# Minibinder variants against a bacterial DUF4291 domain-containing protein

The target was a bacterial DUF4291 domain-containing protein: MHSVPYAALQPTWPRQGRHILARFDADAIDVYQAYRPAIAQFAVAHQRFGGEFSYERMSWIKPNFLWMMYRAGWAQKQGQERILAIRLPRVFFDDLLRAAVPSTFDPVRFASHAAWKDAVQQSDVRLQWDPDHAPDGSALPRRALQLGLRGQALRQYGERQAISITDITDFVHAQAANLRHGEAALQVPHERVYVPPASAARNVGLDDQ

The starting minibinder was: NAYKDLFDDSIAFVREKRAQGFTKKEIEAQLLIIVSFEAGYDYGLTPNQIEDFLDYFMENHFGKLFE

Modelled complex:
Amino acid sequence: MHSVPYAALQPTWPRQGRHILARFDADAIDVYQAYRPAIAQFAVAHQRFGGEFSYERMSWIKPNFLWMMYRAGWAQKQGQERILAIRLPRVFFDDLLRAAVPSTFDPVRFASHAAWKDAVQQSDVRLQWDPDHAPDGSALPRRALQLGLRGQALRQYGERQAISITDITDFVHAQAANLRHGEAALQVPHERVYVPPASAARNVGLDDQ
Amino acid sequence: NAYKDLFDDSIAFVREKRAQGFTKKEIEAQLLIIVSFEAGYDYGLTPNQIEDFLDYFMENHFGKLFE
């Protein structure tokens, strides 16, 4: 896992607002998921999700490494002992952003609760913005994004779209150990602000840099 | 208490669907869809909380309702 010191990288990130922090290049973006060993082992071995993985429940992806760490307790949480990095085509990720419907009602965007609930029912992709967190778990004014996938979006994600699936749990454990010595010792993936096409950015409500 | 309400409602849902003659597999699929989609709206839970509930319920309680 290529990594950079958190202390060098953190000052380059927005201090507040809705931004997607992710590792990406020209063609691909990384997202994270945490699963029990059986699901993770199948996914790494087959480079797709299957076996004990369920396509019948919504599955959430996070492009932010530290958001995944807060969620999974640095791979210590039962059922989330293995951390996967899933490399996706940027075009696919951008299409997920365009399809996403918010998890909460927004009267600016929807004429009524009924209209919002109809949009939720008609989309395979759910959008959630939560507080981002510092490595020590304290909440930040920056927001972190996750996308919930179901139906055809989930089948494309799990069966077809992954460029690679890597178990990064050893890296996670090493960084959890480093963090006990303070943030100066922490290494993280090289995350930057991801700026998708304008239609995707508007749909998920990204703030300006 | 949103967890308790969701837990009690999930139990009741499974029992009702069993009484209606649905299979375990059919009930599981319906429950996963409803909880994944609607628990945030109906119970005010975050996606992380919903995922934690589903992991716990499916691993520890769902199967017992068919024993």

Nothing was measured at the bench, and all structures and effects on binding were computed.

## The target's basic patch and tryptophans

Trial 1 made the binder changes Phe37→Tyr + Asn48→Asp + Asp52→Gly. Phe37 had rested on the target's Met58 and Arg150, with a backbone hydrogen bond to Arg126. Asn48 had hydrogen-bonded to target Lys62, Arg71 and Gln146, and Asp52 had formed salt bridges with target Arg71 and Lys77. The combination was predicted to impair binding severely. No reliable complex emerged, and although losing an acid beside this basic patch was a plausible cost, no single change could be blamed.

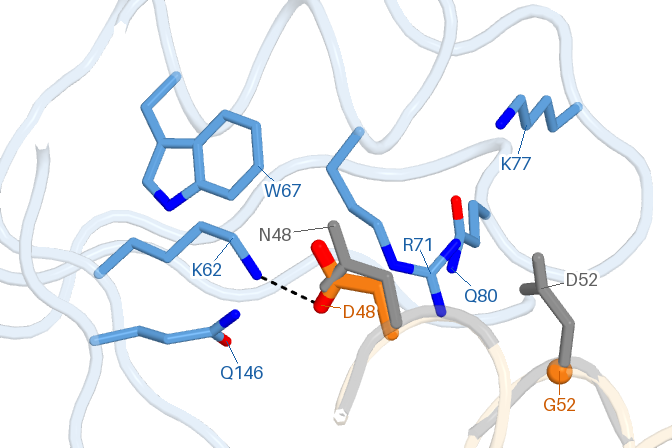
Asn48→Asp + Asp52→Gly near target Lys62, Arg71, Lys77 and Gln146, with old side chains gray, new ones orange and target residues blue. Dashes in these pictures mark polar contacts in a single prediction; only those that persist from model to model count as bonds in the text.

Trial 2, Pro47→Tyr, replaced a proline in the binder's third helix that lay against target Trp60 and Gln128. It was computed to be highly unfavorable. The binder could not be placed with confidence, perhaps because a site fitting proline's compact ring had no room for tyrosine.

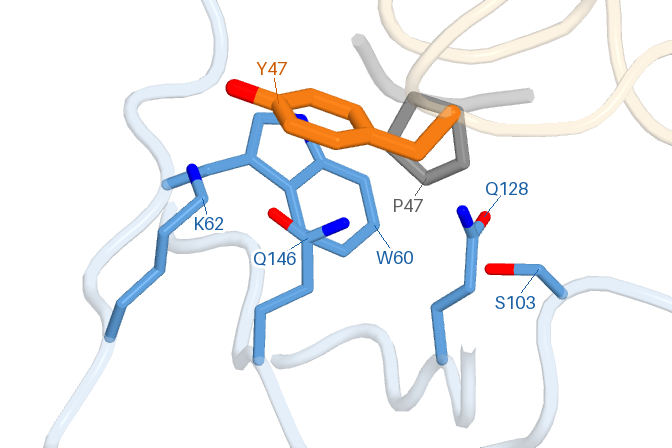
Pro47→Tyr beside target Trp60, Gln128 and Gln146.

In trial 3, Tyr41→Ile altered a second-helix residue that leaned on target His113 and Trp116. The variant was predicted to bind more tightly and became the parent for the following trial. Ile41 kept target Trp116 and exchanged His113 for Val120, suggesting that a branched aliphatic group suited this hydrophobic helix face. Binder Ser36 also gained contact with target Arg57.

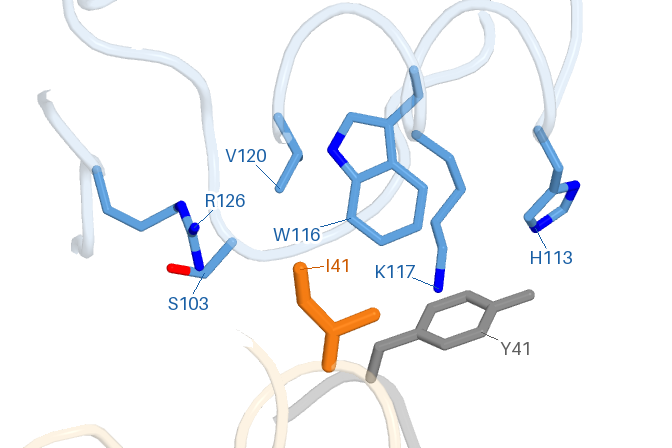
Tyr41→Ile among target His113, Trp116, Lys117 and Val120.

## The target's Glu56 loop and the binder's periphery

Trial 4 introduced Ile33→Arg in the second helix, where isoleucine had only grazed target Glu56. This variant far outperformed the parent in silico and replaced it. Arg33 lay along Glu56, forming a salt bridge and a hydrogen bond between their backbones. Binder Ala29 reached the same glutamate, and binder Phe37 picked up target Val120 and Gln121. Pairing the loop's acid with a long, positive side chain probably helped seat the whole helix.

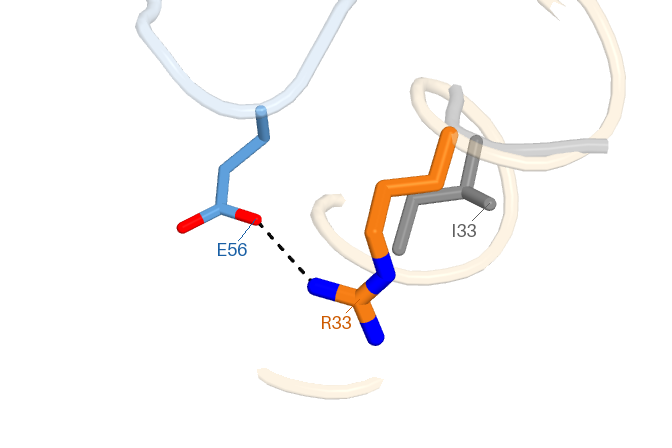
Ile33→Arg beside target Glu56.

Trial 5, Asp5→Lys, reversed a charge in the first helix, at a position with no lasting target contact. It was predicted to be harmless but offered no gain, so the parent stayed. Lys5 was equally disengaged, which likely explained the tolerance, although binder Phe37 lost its packing against target Val120, Gln121 and Arg126.

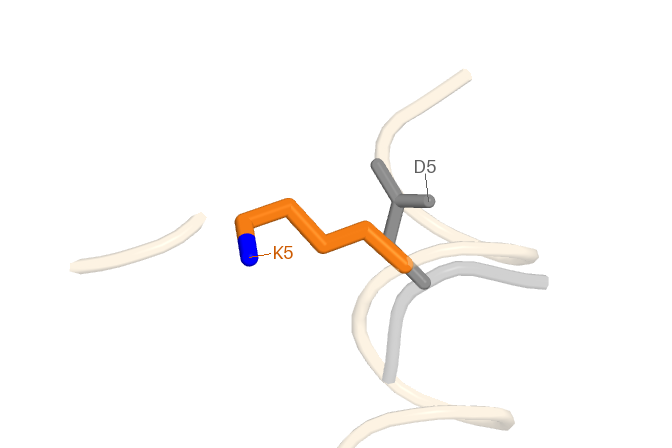
Asp5→Lys, with no target residue near enough to draw.

Trial 6 combined Arg33→Pro + Leu54→Phe + Glu59→Gln. In the parent, Arg33 held target Glu56, Leu54 lay against target Arg57, and Glu59 brushed target Gln78. The variant was predicted to bind much more weakly, and it yielded no trustworthy docked structure. Proline would remove the salt bridge and could distort the helix, but its effect was not separated from the other changes.

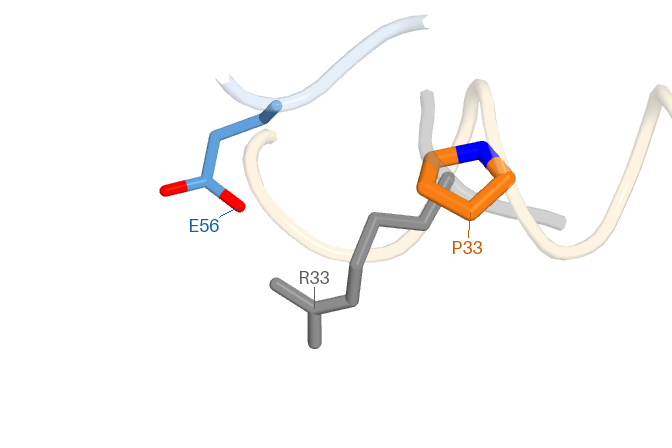
Arg33→Pro near target Glu56, with the variant overlaid on the parent's pose.

## Around target Arg71 and Trp60

Trial 7, Asn48→Ser, shortened the third-helix residue that hydrogen-bonded to target Lys62, Arg71 and Gln146. The change was computed to be neutral and was not kept. Ser48 retained packing and a hydrogen bond with Arg71 alone, hinting that this was the partner that mattered most.

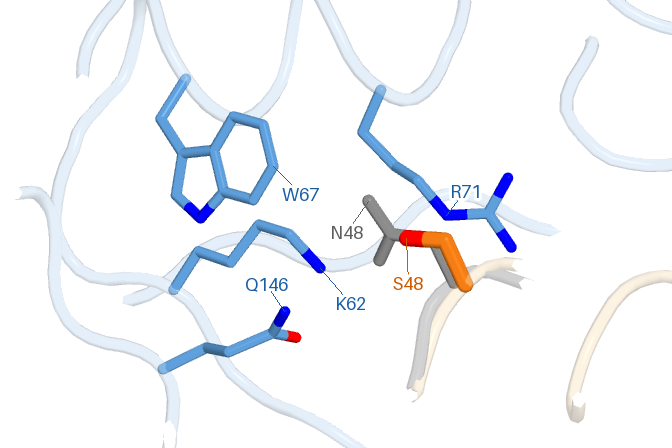
Asn48→Ser facing target Lys62, Trp67, Arg71 and Gln146.

Trial 8 brought Glu51→Gln + Tyr56→Asp + Gly63→Ser to the third helix. In this parent, Glu51 had a salt bridge to target Arg71, packing with Trp60 and a backbone hydrogen bond to Arg57, while the other two positions had no stable contacts. The variant underperformed in silico. Gln51 kept all but the salt bridge and the other new residues stayed off the target, making the lost charge pair a suspect, though this trial did not isolate it.

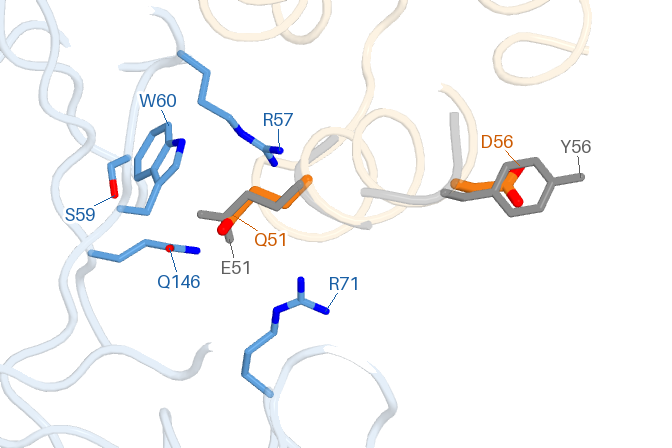
Glu51→Gln + Tyr56→Asp with target Arg57, Trp60 and Arg71.

Trial 9 tested Glu38→Leu + Ile41→Ala + Glu51→Gln. Glu38 had scarcely reached target Gln121, Ile41 had covered target Trp116 and Val120, and Glu51 had paired with target Arg71. Predicted binding was essentially unchanged, and the parent was retained. Leu38 only skimmed target Arg126 and Ala41 lost its hold, but Gln51 added hydrogen bonds to target Arg57 and the Met58 backbone. Binder Ala39 met target Trp116, and binder Gly40 bonded backbone to backbone with target Ser103. These gains may have offset the losses.

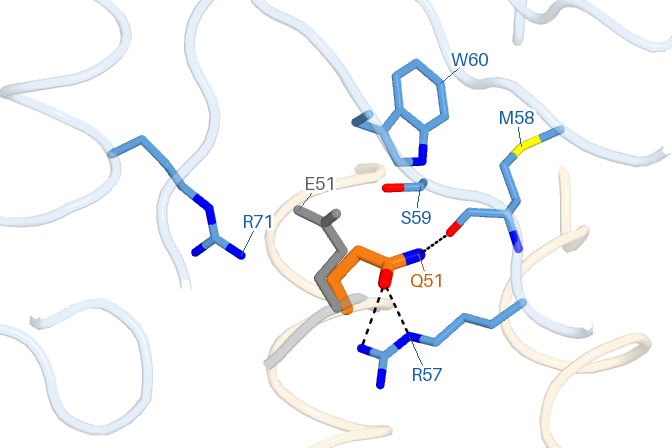
Glu51→Gln near target Arg57, Met58, Trp60 and Arg71.

Trial 10 made Glu51→Gln alone, neutralizing the acid that lay on target Trp60 and paired with Arg71. It was predicted to be harmful. Gln51 kept only the Trp60 contact, without the hydrogen bonds seen in trial 9, and binder Phe37 lost some packing. An amide apparently could not replace the charge without help from other changes.

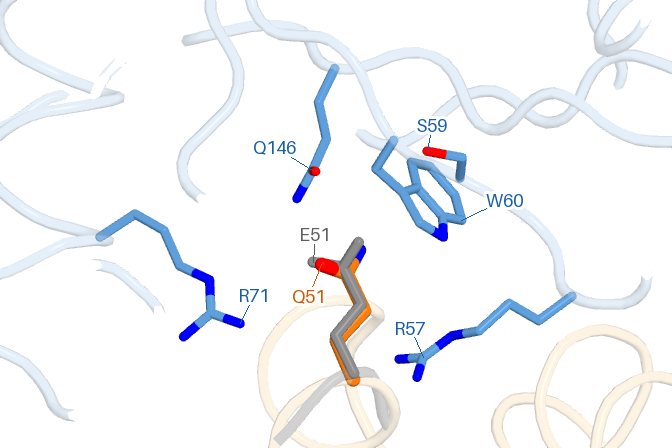
Glu51→Gln with target Arg57, Trp60, Arg71 and Gln146.

## From target Arg57 and Met58 to the basic patch

Trial 11, Asp55→Glu, lengthened a third-helix acid that formed a salt bridge with target Arg57. The change was computed to be strongly unfavorable. Glu55 found no steady partner, and binder Ala29, Leu32 and Arg33 lost contacts with target Glu56, while binder Phe37 came against target Arg57. Since the charge was preserved, the precise reach of the carboxylate seemed to matter.

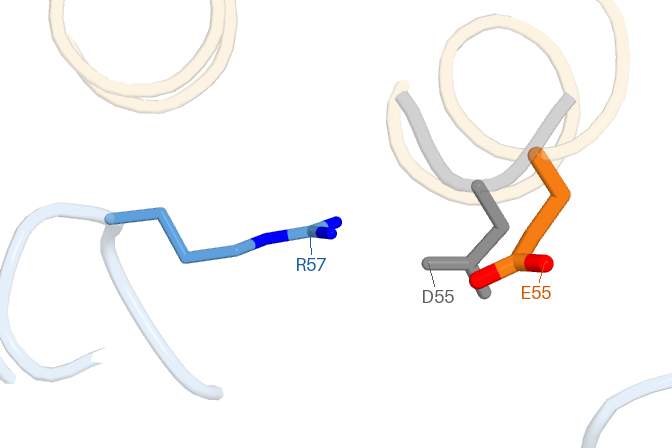
Asp55→Glu beside target Arg57.

In trial 12, Asp55→Pro replaced the same partner of target Arg57. Much weaker binding was predicted. Pro55 hardly reached the arginine, and binder Ala29 and Leu32 lost their packing on that target loop. Proline had no charge to offer and may also have strained the helix.

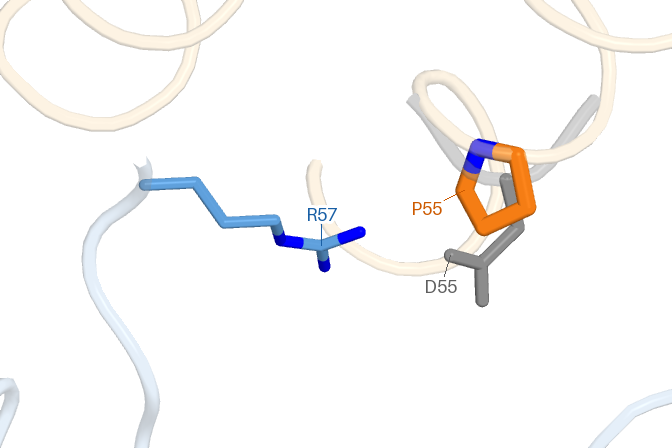
Asp55→Pro beside target Arg57.

Trial 13, Asn48→Thr, returned to the amide that bonded to target Lys62, Arg71 and Gln146. It was predicted to impair binding. Thr48 still touched Arg71 but made no hydrogen bonds to the target, and binder Phe37 again lost packing. Because serine had been tolerated, threonine's extra methyl group may have kept its hydroxyl from facing the arginine.

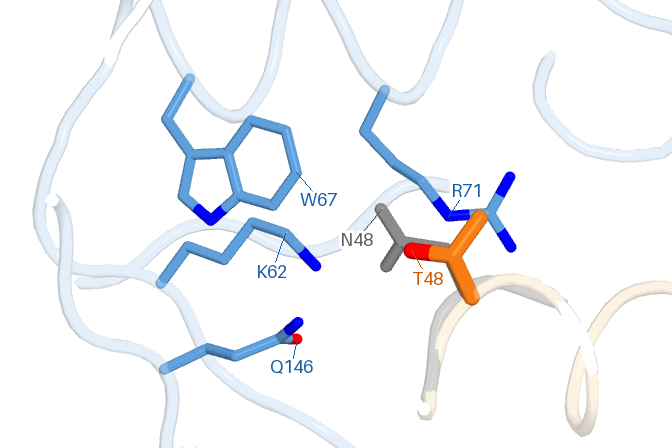
Asn48→Thr facing target Lys62, Trp67, Arg71 and Gln146.

Trial 14, Ser36→Ala, removed the hydroxyl from a second-helix serine that nestled against target Arg57 and Met58 and hydrogen-bonded to the Met58 backbone. The variant underperformed by a wide margin in silico. Ala36 made only glancing contact with target Met58 and Arg126, and binder Ala29 and Arg33 lost contacts with target Glu56. The hydroxyl had probably helped hold the helix in register with the loop.

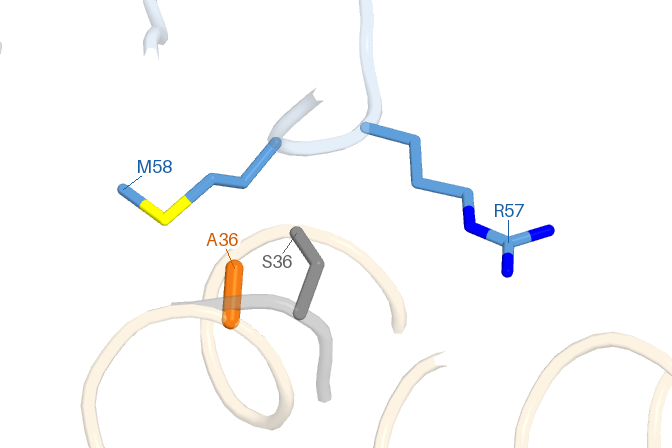
Ser36→Ala next to target Arg57 and Met58.

Trial 15 joined Tyr3→Leu + Glu38→Leu + Glu51→Asp. Tyr3 had no persistent target contact, Glu38 grazed target Gln121, and Glu51 engaged target Arg57, Trp60 and Arg71. Together the changes were predicted to improve binding, and all were carried into a new parent. Asp51 kept the backbone bond to target Arg57 and moved its salt bridge there, giving up Trp60 and Arg71. Neither leucine gained a contact, and binder Leu32 and Arg33 lost some with target Glu56. The shorter acid may have suited Arg57, but the contacts did not clearly explain the gain, and no change was isolated.

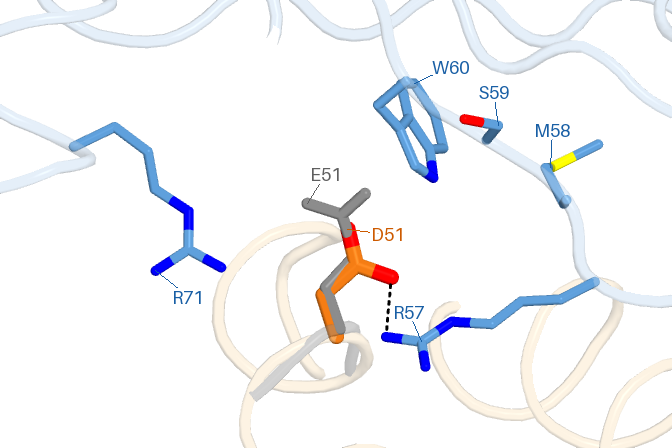
Glu51→Asp among target Arg57, Met58, Trp60 and Arg71.

Trial 16, Ser36→Thr, added a methyl group to the serine lying against target Arg57 and Met58. It was predicted to be very harmful. Thr36 nevertheless kept the serine's packing and hydrogen bond, so the local contacts did not account for the result. Binder Leu32 and Arg33 regained packing on target Glu56, while binder Phe37, Pro47 and Asn48 lost contacts with target Arg126, Gln146 and Lys62, respectively. The added bulk may have tilted the binder.

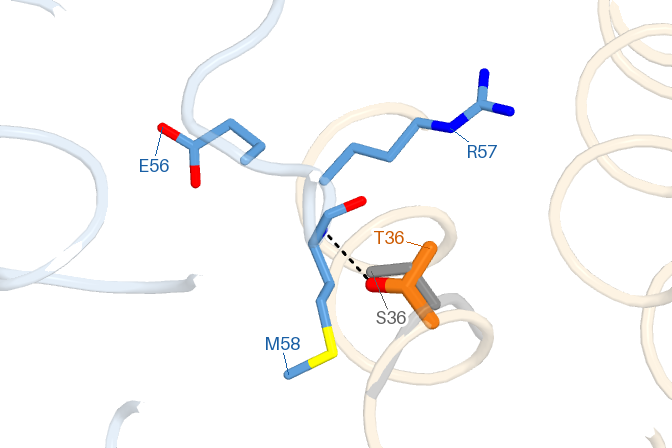
Ser36→Thr next to target Glu56, Arg57 and Met58.

## The whole interface

The best design came from trial 15 and carried Tyr3→Leu + Ile33→Arg + Glu38→Leu + Tyr41→Ile + Glu51→Asp. It far outperformed the starting design in silico, with a confidently modelled interface.

Its sequence was: NALKDLFDDSIAFVREKRAQGFTKKEIEAQLLRIVSFLAGIDYGLTPNQIDDFLDYFMENHFGKLFE

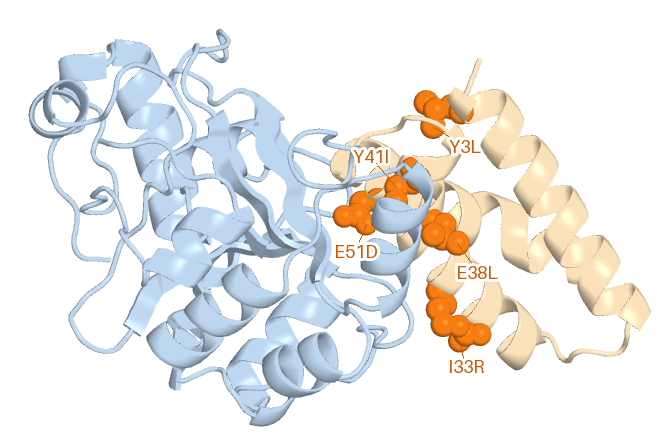
The final complex, with the target pale blue, the binder pale orange and side chains that differ from the start as orange spheres.

The predictions favored a binder closely matched in charge and size to the target loop from Glu56 to Met58. That meant arginine at binder position 33 for target Glu56, serine at 36 for the Met58 backbone, and aspartate at 55 for Arg57, with binder Leu32 and Leu54 alongside. Position 51 did best with an acid, though aspartate's advantage appeared only in combination.

At the target's basic patch, the predictions favored asparagine or serine at binder position 48, each able to hydrogen-bond to target Arg71. Binder Asp52 supplied salt bridges there and Phe37 packed broadly elsewhere, but neither was changed alone. The target's Trp60 suited a compact proline at binder position 47, and its Trp116 and Val120 an isoleucine at 41.

The predictions argued against tyrosine at binder position 47, proline at 55, and removing the charge at 51 without compensation. They also disfavored changes that looked conservative: glutamate at 55, threonine at 48, and either alanine or threonine at 36.